The target is a thioesterase from Alphaproteobacteria.

Target sequence: MSNATSDETIQAPFCDFHSKVAESWLDFNGHMNVAYYTRAFDDATDLWWTRIGVGPEYVKAHKRSVFAVESHVVYKRELRLSDPIHVTVRLLGYDEKRIHLFFELHKSDPEYLSATQELMAVHVDMTKRAAVPFPEDVLGRLEKILQAHSKLPVPDAVGRHIALKRKRTS

Starting minibinder sequence: MSEKMMQLLRHVSPARVVRLKKEGTPEELKEYARYMYNYLKDKYKDNPDIEFDGSEEEFQEFLDAIKEFDFEEVLDAYN

Folding the sequences together gives this model.
Amino acid sequence: MSNATSDETIQAPFCDFHSKVAESWLDFNGHMNVAYYTRAFDDATDLWWTRIGVGPEYVKAHKRSVFAVESHVVYKRELRLSDPIHVTVRLLGYDEKRIHLFFELHKSDPEYLSATQELMAVHVDMTKRAAVPFPEDVLGRLEKILQAHSKLPVPDAVGRHIALKRKRTS
Amino acid sequence: MSEKMMQLLRHVSPARVVRLKKEGTPEELKEYARYMYNYLKDKYKDNPDIEFDGSEEEFQEFLDAIKEFDFEEVLDAYN
């Protein structure tokens, strides 16, 4: 007896955000402006929150939300007018109140990595103004996702800090 | 705080607000709030569930929400 309507295979990584570089996104050099990299990551993050059940409907129903408290972005290659783009989202880890994510913004065709974002977010009750645990159904969903996403190689950019490389002859 | 403001505050940087409240001027905080208000208005321009009227009254509601919400508590929870 088959159950063709039930499939619990979890995509790894998620890739819900797709777009195309618009003329209004360009700087004077004809490259996608940094502000629109921020926008693309923000839009991908919103899709991620909705996927795990803490998006806008959750805010409306429970007055709880998630706040980005630290992010690190690395810009690698420019994007130009009409370039197709997508953003992947990978769960790196979580605990009862926090979520650790890694995003990759790609030009889709020909494919290359254009930028990455590492993000830490905290779950907050907006009426109590305090960090609170995620609901059990959200924690359960995160556990299933982490089991799937932990099979991916650890990205080189995770945990990277900004530093000067010494190039002097001292 | 209205539901709309709750939907919008999730995009505001807690670290930036805390720094501006402690080390900036009221005008610098207002400038950040104006930047974020305009950014979010554009971001949600085609979203029927989050509508902006673009008035100064609406902007003032957003600025007030930033001033009143305890972003320091959010950062403390991270650490």
């Amino acid at each position: 007896m088959s159950n063709a309507t039930s499939d619990e295979t979890i995509q790894a990584p998620f890739c819900d955000f797709h777009s195309k570089v618009a003329e209004s996104w360009l700087d004077f050099n004809g490259h996608m402006n940094v502000a629109y990299y921020t926008r693309a990551f923000d839009d991908a993050t919103d899709l991620w929150w909705t996927r795990i059940g803490v998006g806008p409907e959750y805010v409306k129903a429970h007055k709880r939300s998630v706040f980005a408290v630290e992010s690190h972005v690395v810009y690698k290659r420019e994007l130009r007018l009409s370039d197709p783009i997508h953003v992947t989202v990978r769960l790196l880890g979580y605990d009862e109140k926090r979520i650790h994510l890694f995003f990759e913004l790609h030009k889709s065709d020909p494919e290359y990595l254009s930028a990455t974002q590492e993000l830490m977010a905290v779950h907050v009750d907006m009426t109590k103004r305090a960090a609170v645990p995620f609901p059990e159904d959200v924690l359960g969903r995160l556990e299933k996702i982490l089991q799937a996403h932990s099979k991916l190689p650890v990205p080189d950019a995770v945990g990277r800090h900004i530093a000067l490389k010494r190039k002097r002859t001292s | 705080m209205s539901e709309k403001m709750m939907q919008l505050l999730r995009h505001v940087s807690p670290a930036r607000v805390v720094r501006l409240k402690k080390e900036g001027t009221p005008e610098e905080l207002k400038e950040y709030a104006r930047y974020m208000y305009n950014y979010l208005k554009d971001k949600y321009k085609d979203n029927p569930d989050i509508e902006f009227d673009g008035s100064e009254e609406e902007f003032q509601e957003f600025l007030d929400a930033i001033k009143e919400f305890d972003f320091e508590e959010v950062l403390d929870a991270y650490n």

All structures and binding effects described here were computed rather than measured, and it would take experiments to confirm them.

With Q7M+K43E, the binder's predicted hold on the target loosened greatly relative to the starting design, which as the best so far was the incumbent. The binder's Gln7, in helix 1, had rested against target Pro56 and Val59 and hydrogen-bonded to the Pro56 backbone. Its Lys43, in helix 3, had formed salt bridges with target Asp42, Asp43 and Asp46. The mutant could not be placed reliably on the target. A glutamate facing those aspartates would probably be repelled, although the effects of the two mutations were not separated.

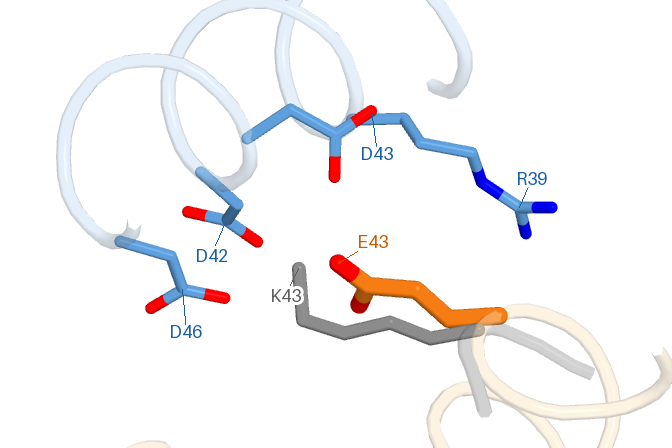
K43E beside target Arg39, Asp42, Asp43 and Asp46, with the old side chain in gray, the new one in orange and the target's residues in blue. Here and below, any dashes link polar atoms that lie close in one sampled model; the description keeps to bonds found in a majority of the models.

The R10Y mutant was assessed next, and its computed binding was far weaker than the incumbent's. From helix 1, the binder's Arg10 had lain against target Trp49 while hydrogen-bonding to Ser65 and the backbone of Val54. No dependable bound arrangement emerged with tyrosine. Its rigid ring presumably could not reproduce the reach of arginine's flexible chain and hydrogen-donating tip.

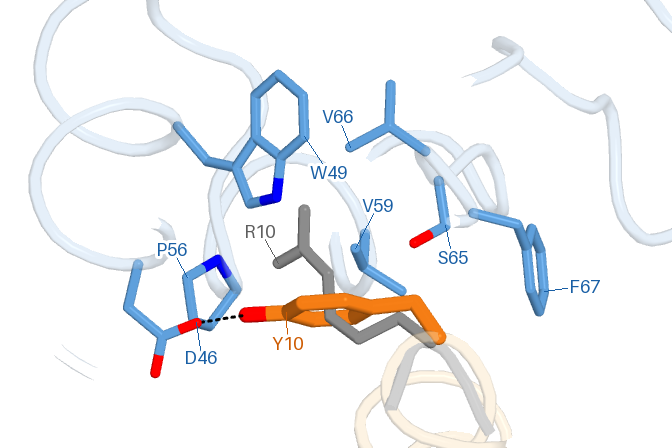
R10Y with target Asp46, Trp49, Pro56, Val59, Ser65, Val66 and Phe67.

For E73K, the model gave essentially unaltered binding, and the incumbent stayed. Glu73, in the binder's helix 5, had only grazed target Arg129 and Ala130, and lysine merely brushed Arg129. Reversing a charge near an arginine might have been costly, but this side chain seemed too peripheral to matter much.

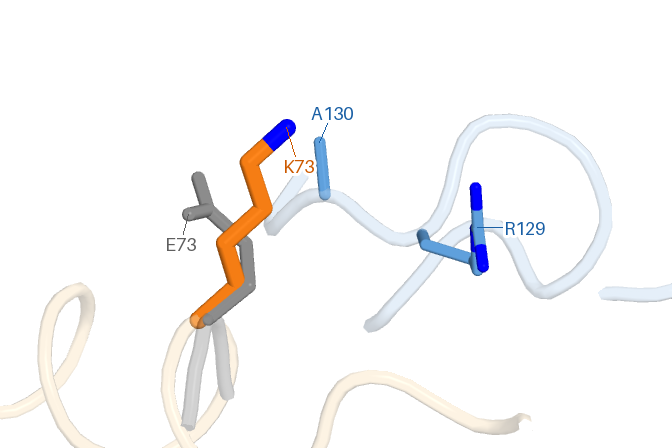
E73K near target Arg129 and Ala130.

K43V loosened the modelled grip sharply. Valine still leaned on target Arg39, as the binder's lysine had, but the salt bridges to target Asp42, Asp43 and Asp46 vanished. Binder Arg10 also lost its hydrogen bond to target Ser65. Packing alone thus appeared insufficient at position 43, where lysine had delivered a positive charge to an acidic patch.

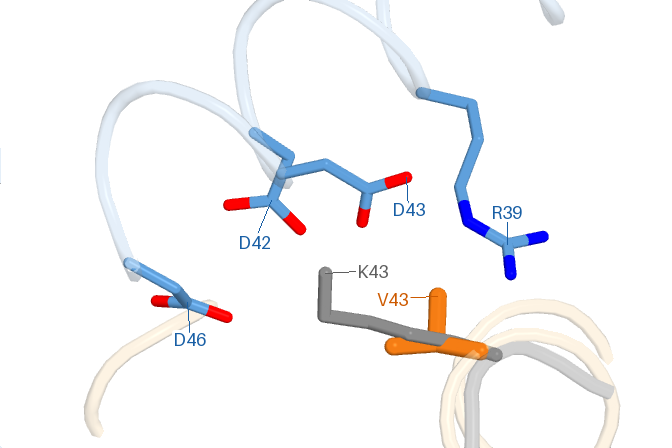
K43V with target Arg39, Asp42, Asp43 and Asp46.

In the case of V74K, predicted binding fell far below that of the incumbent. Val74, in the binder's helix 5, had nestled against target Phe67 and Val124. Lysine found no lasting contact, and the binder sat differently on the target. The likely cause was the cost of burying a charge against a nonpolar surface that offered it no partner.

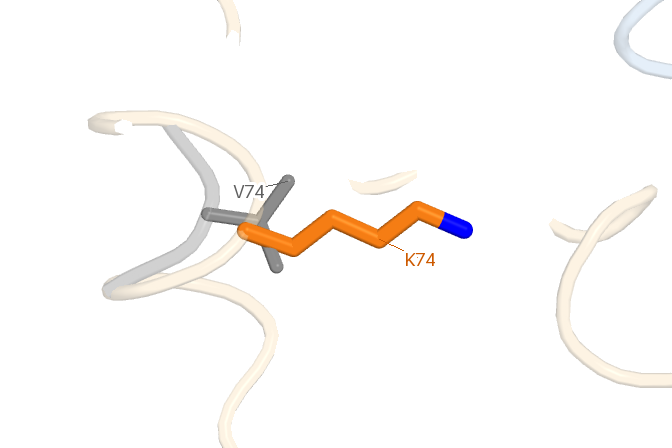
V74K, with the old binder laid onto the new pose and no target residue close enough to be drawn.

Modelling of R10F+F71W indicated severely impaired binding. The binder's Phe10 touched target Val59, Ser65, Val66, Phe67 and Met126, but gave up arginine's hydrogen bonds and its contact with Trp49. In the loop before the binder's helix 5, Trp71 met target Phe67 as Phe71 had, while nearby Phe69 lost contact with target Arg129. New packing at position 10 may have been a poor exchange for hydrogen bonds, though the larger ring at 71 could also have contributed.

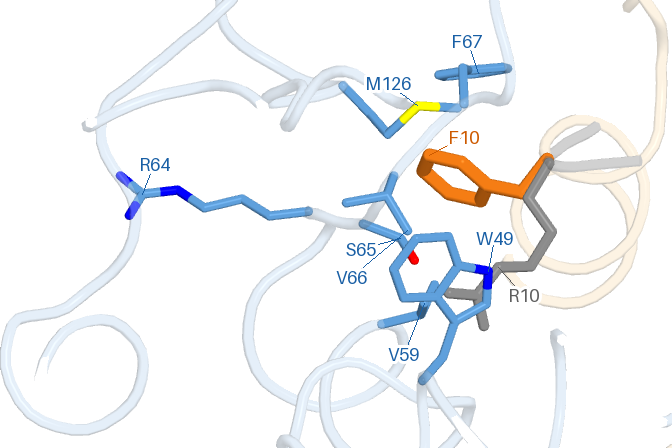
R10F among target Trp49, Val59, Arg64, Ser65, Val66, Phe67 and Met126.

With E3K, the computed hold slackened. Glu3, near the start of the binder's helix 1, had lain against target Lys60, and lysine did the same. Farther away, binder Phe69 parted from target Arg129. Since the local contact survived, a plausible explanation was the positive charge now placed beside a target lysine.

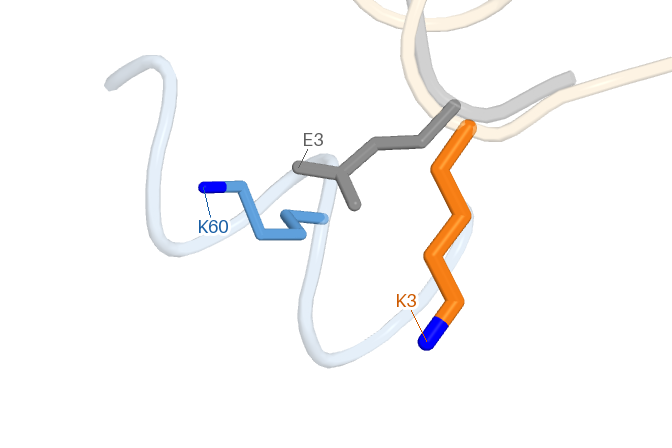
E3K next to target Lys60.

The next mutant was E3R, and its predicted binding was weaker than the incumbent's. The binder's Arg3 kept the contact with target Lys60 and added a hydrogen bond to its backbone, while binder Tyr44 gained one to target Asp46. However, the arginine also lay close to the positively charged target Lys63. Together with E3K, this suggested that repulsion here could outweigh new hydrogen bonds.

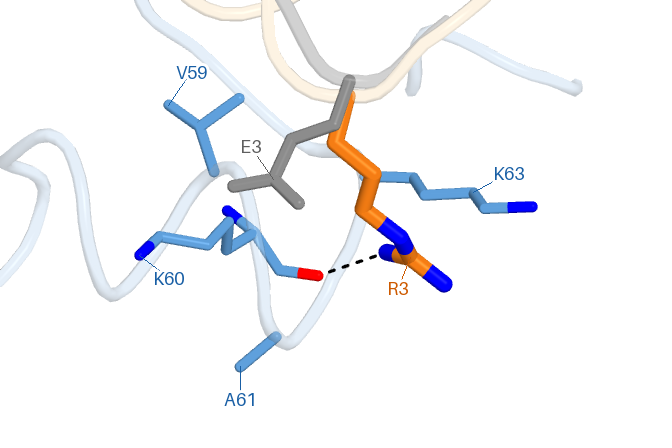
E3R with target Val59, Lys60, Ala61 and Lys63.

The calculation for E3L+V74I returned roughly unchanged binding, so neither mutation was kept. The binder's Leu3 touched target Lys63 as well as Lys60, and its Ile74 preserved valine's contacts with target Phe67 and Val124. Binder Tyr44 gained a hydrogen bond to target Asp46, while binder Gln7 stopped packing against target Pro56. An uncharged residue at 3 and a slightly larger hydrophobic one at 74 seemed tolerable, although opposing effects could have cancelled.

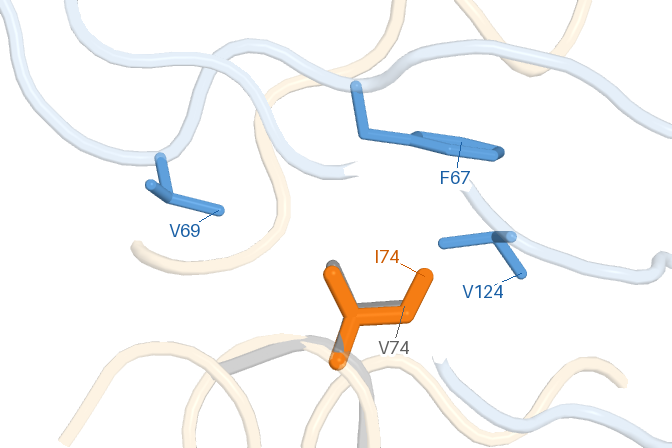
V74I beside target Phe67, Val69 and Val124.

With Q7W, the binder was expected to hold the target less tightly. Tryptophan spread over target Gly55, Pro56 and Val59, without glutamine's hydrogen bond to the Pro56 backbone. Elsewhere, binder Glu3 gained a salt bridge to target Lys63, binder Lys43 packed against target Asp42, and binder Tyr44 hydrogen-bonded to target Asp46. Given these gains, the contacts did not readily explain the decline; perhaps the bulky ring fitted awkwardly.

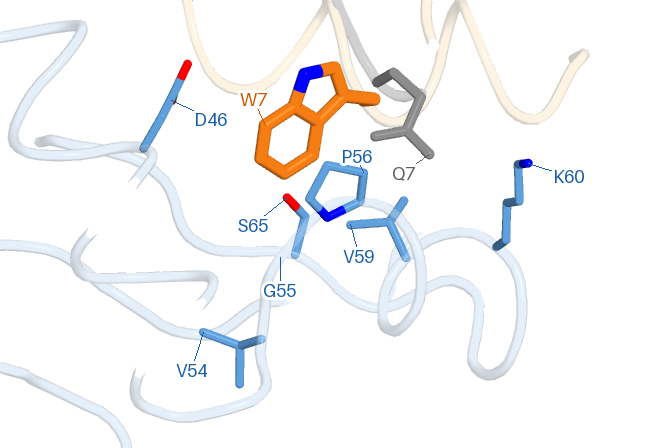
Q7W with target residues including Gly55, Pro56, Val59 and Lys60.

When D42P was evaluated, its modelled binding was weaker than the incumbent's. The binder's own Asp42, in helix 3, had formed a salt bridge with target Arg39, which proline scarcely reached. Proline also lacks the backbone amide hydrogen that helps hold a helix together. Either the lost charge pair or a disturbed helix beside binder Lys43 could have been responsible.

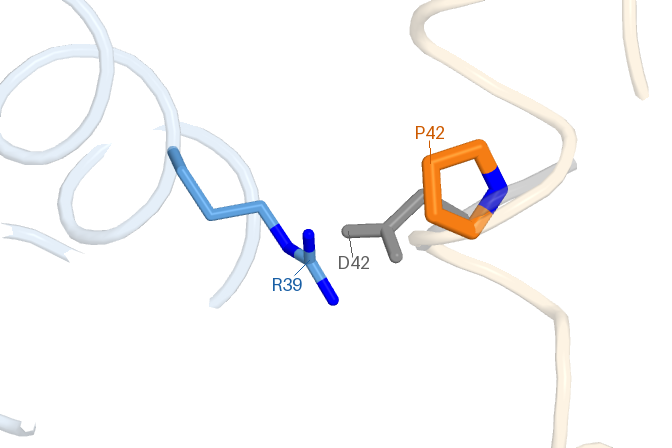
D42P near target Arg39.

The prediction for R10Q was impaired binding. The binder's Gln10 retained the hydrogen bond to target Ser65, but neither bonded to the Val54 backbone nor rested on Trp49. A new salt bridge between binder Glu3 and target Lys63 did not make up the difference. Being shorter and neutral, glutamine apparently did only part of arginine's job.

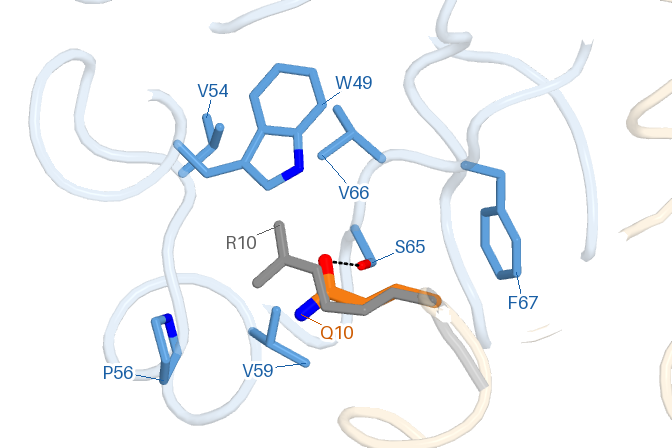
R10Q with target Trp49, Val54, Pro56, Val59, Ser65, Val66 and Phe67.

M6Q+D70Q weakened the predicted grip. Met6, in the binder's helix 1, had lain against target Lys63 and Met126, whereas glutamine kept only Met126. At binder loop position 70, glutamine touched target Arg129 as aspartate had, but offered no complementary charge. Poorer nonpolar packing and reduced electrostatic attraction were both plausible, and this pair could not distinguish them.

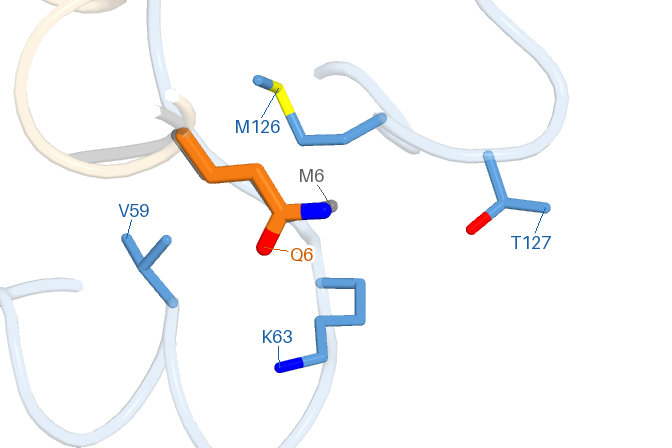
M6Q beside target Val59, Lys63, Met126 and Thr127.

For the R10A mutant, computed binding fell short of the incumbent's. Alanine lost arginine's hydrogen bonds and its contact with target Trp49, and only skimmed Ser65, Val66 and Phe67. Binder Glu3 traded packing against target Lys60 for a salt bridge with Lys63, and binder Tyr44 gained a hydrogen bond to target Asp46. The decline was milder than with tyrosine, suggesting that an ill-fitting ring cost more than simply trimming the side chain.

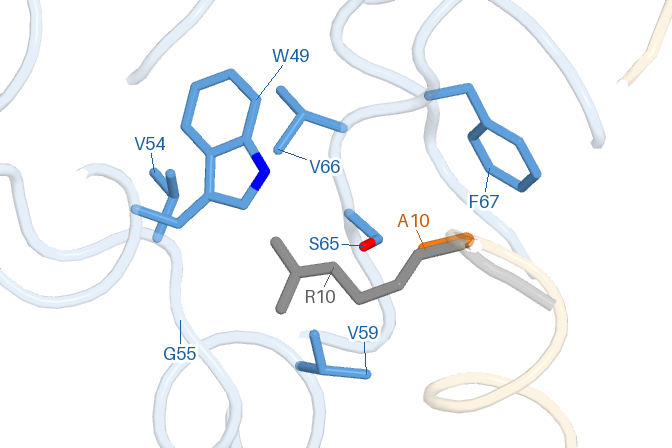
R10A among target Trp49, Val54, Gly55, Val59, Ser65, Val66 and Phe67.

Given R10Y+E73N, the model reported greatly impaired binding. It found no trustworthy placement for the binder, so the new contacts could not be read. Binder Glu73 had made only glancing contact with target Arg129 and Ala130, whereas binder Arg10 had engaged target Trp49, Val54 and Ser65. R10Y alone had behaved the same way, so the tyrosine was probably sufficient to explain the loss.

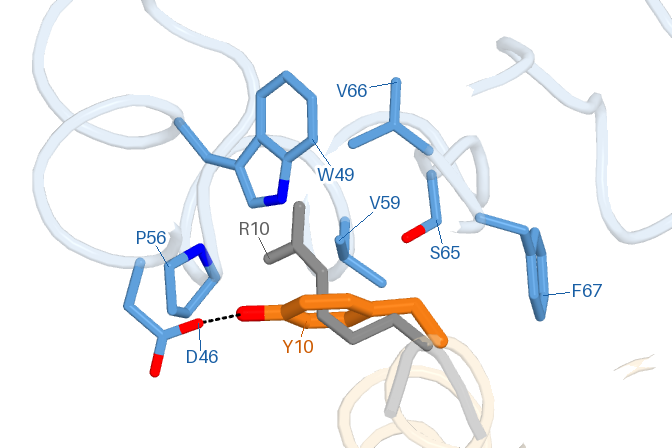
R10Y shown with target Asp46, Trp49, Pro56, Val59, Ser65, Val66 and Phe67.

With Q7I, the predicted hold tightened, and this mutant became the incumbent. The binder's Ile7 gave up the hydrogen bond to the target's Pro56 backbone, kept the packing against Pro56 and Val59, and extended it to Lys60. Binder Glu3 also gained a salt bridge to target Lys63, though that had appeared in unsuccessful mutants too. A compact hydrophobic side chain seemed to suit this largely nonpolar patch better than polar glutamine or bulky tryptophan.

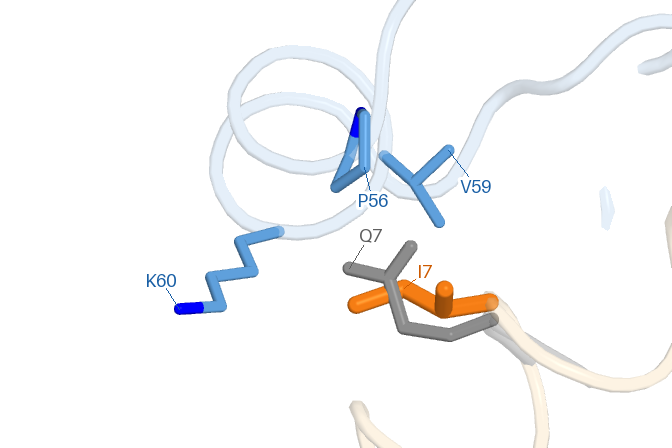
Q7I beside target Pro56, Val59 and Lys60.

P14L+E68W was assessed on top of Q7I, and its computed binding was stronger than the incumbent's, so both mutations were kept. In the binder's helix 4, Trp68 preserved Glu68's backbone hydrogen bond to target Arg129 and added packing against Met126 and Arg129. In helix 2, binder Pro14 had rested on target Phe67, whereas leucine only brushed Ala68.

Other contacts shifted as well. Binder Asp70 gained a salt bridge to target Arg129, and binder His11 and Phe71 settled against target Asp42 and Val124, respectively. Binder Leu9 and Phe69 lost contact with target Met126, and binder Glu3 lost its salt bridge to target Lys63. Tryptophan's broad ring suits both methionine and arginine as neighbours, which offered one explanation, but replacing proline may also have adjusted the backbone. Neither mutation was tried alone.

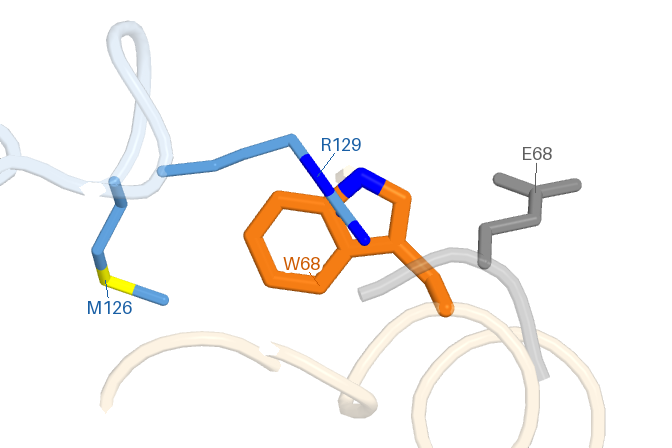
E68W with target Met126 and Arg129.

The best design overall therefore carried Q7I+P14L+E68W, and it was predicted to bind far better than the starting design, with a confidently modelled interface.

Final sequence: MSEKMMILLRHVSLARVVRLKKEGTPEELKEYARYMYNYLKDKYKDNPDIEFDGSEEEFQEFLDAIKWFDFEEVLDAYN

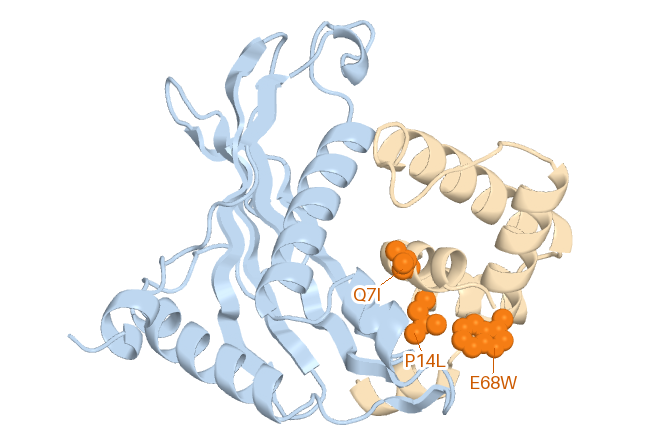
The whole final complex, with the target in pale blue, the binder in pale orange and the side chains changed by Q7I+P14L+E68W as orange spheres.

For this target, the predictions favored long, positively charged side chains at binder positions 10 and 43. Arg10 reached target Trp49, Ser65 and the Val54 backbone, and every mutant that replaced it fared worse. Lys43 complemented target Asp42, Asp43 and Asp46, while the neighbouring binder Asp42 paired with target Arg39. Binder His11 and Tyr39 also hydrogen-bonded to target Asp42, though neither was varied.

Elsewhere, the predictions favored hydrophobic side chains of suitable size: isoleucine at binder position 7 against target Pro56, Val59 and Lys60, and valine or perhaps isoleucine at 74 against target Val124. Around target Met126 and Arg129, they supported binder Met6, Asp70 and Trp68, the last introduced along with Leu14, although this evidence came only from paired mutations. Binder Phe69, Phe71, Leu75 and Tyr78 supplied further packing across target Phe67, Val69, Met120 and Val124, but their individual worth was not tested.

The changes to avoid, by these predictions, were a positive charge at binder position 3 or 74, an aromatic or shorter side chain at 10, tryptophan at 7, proline at 42 and loss of the positive charge at 43.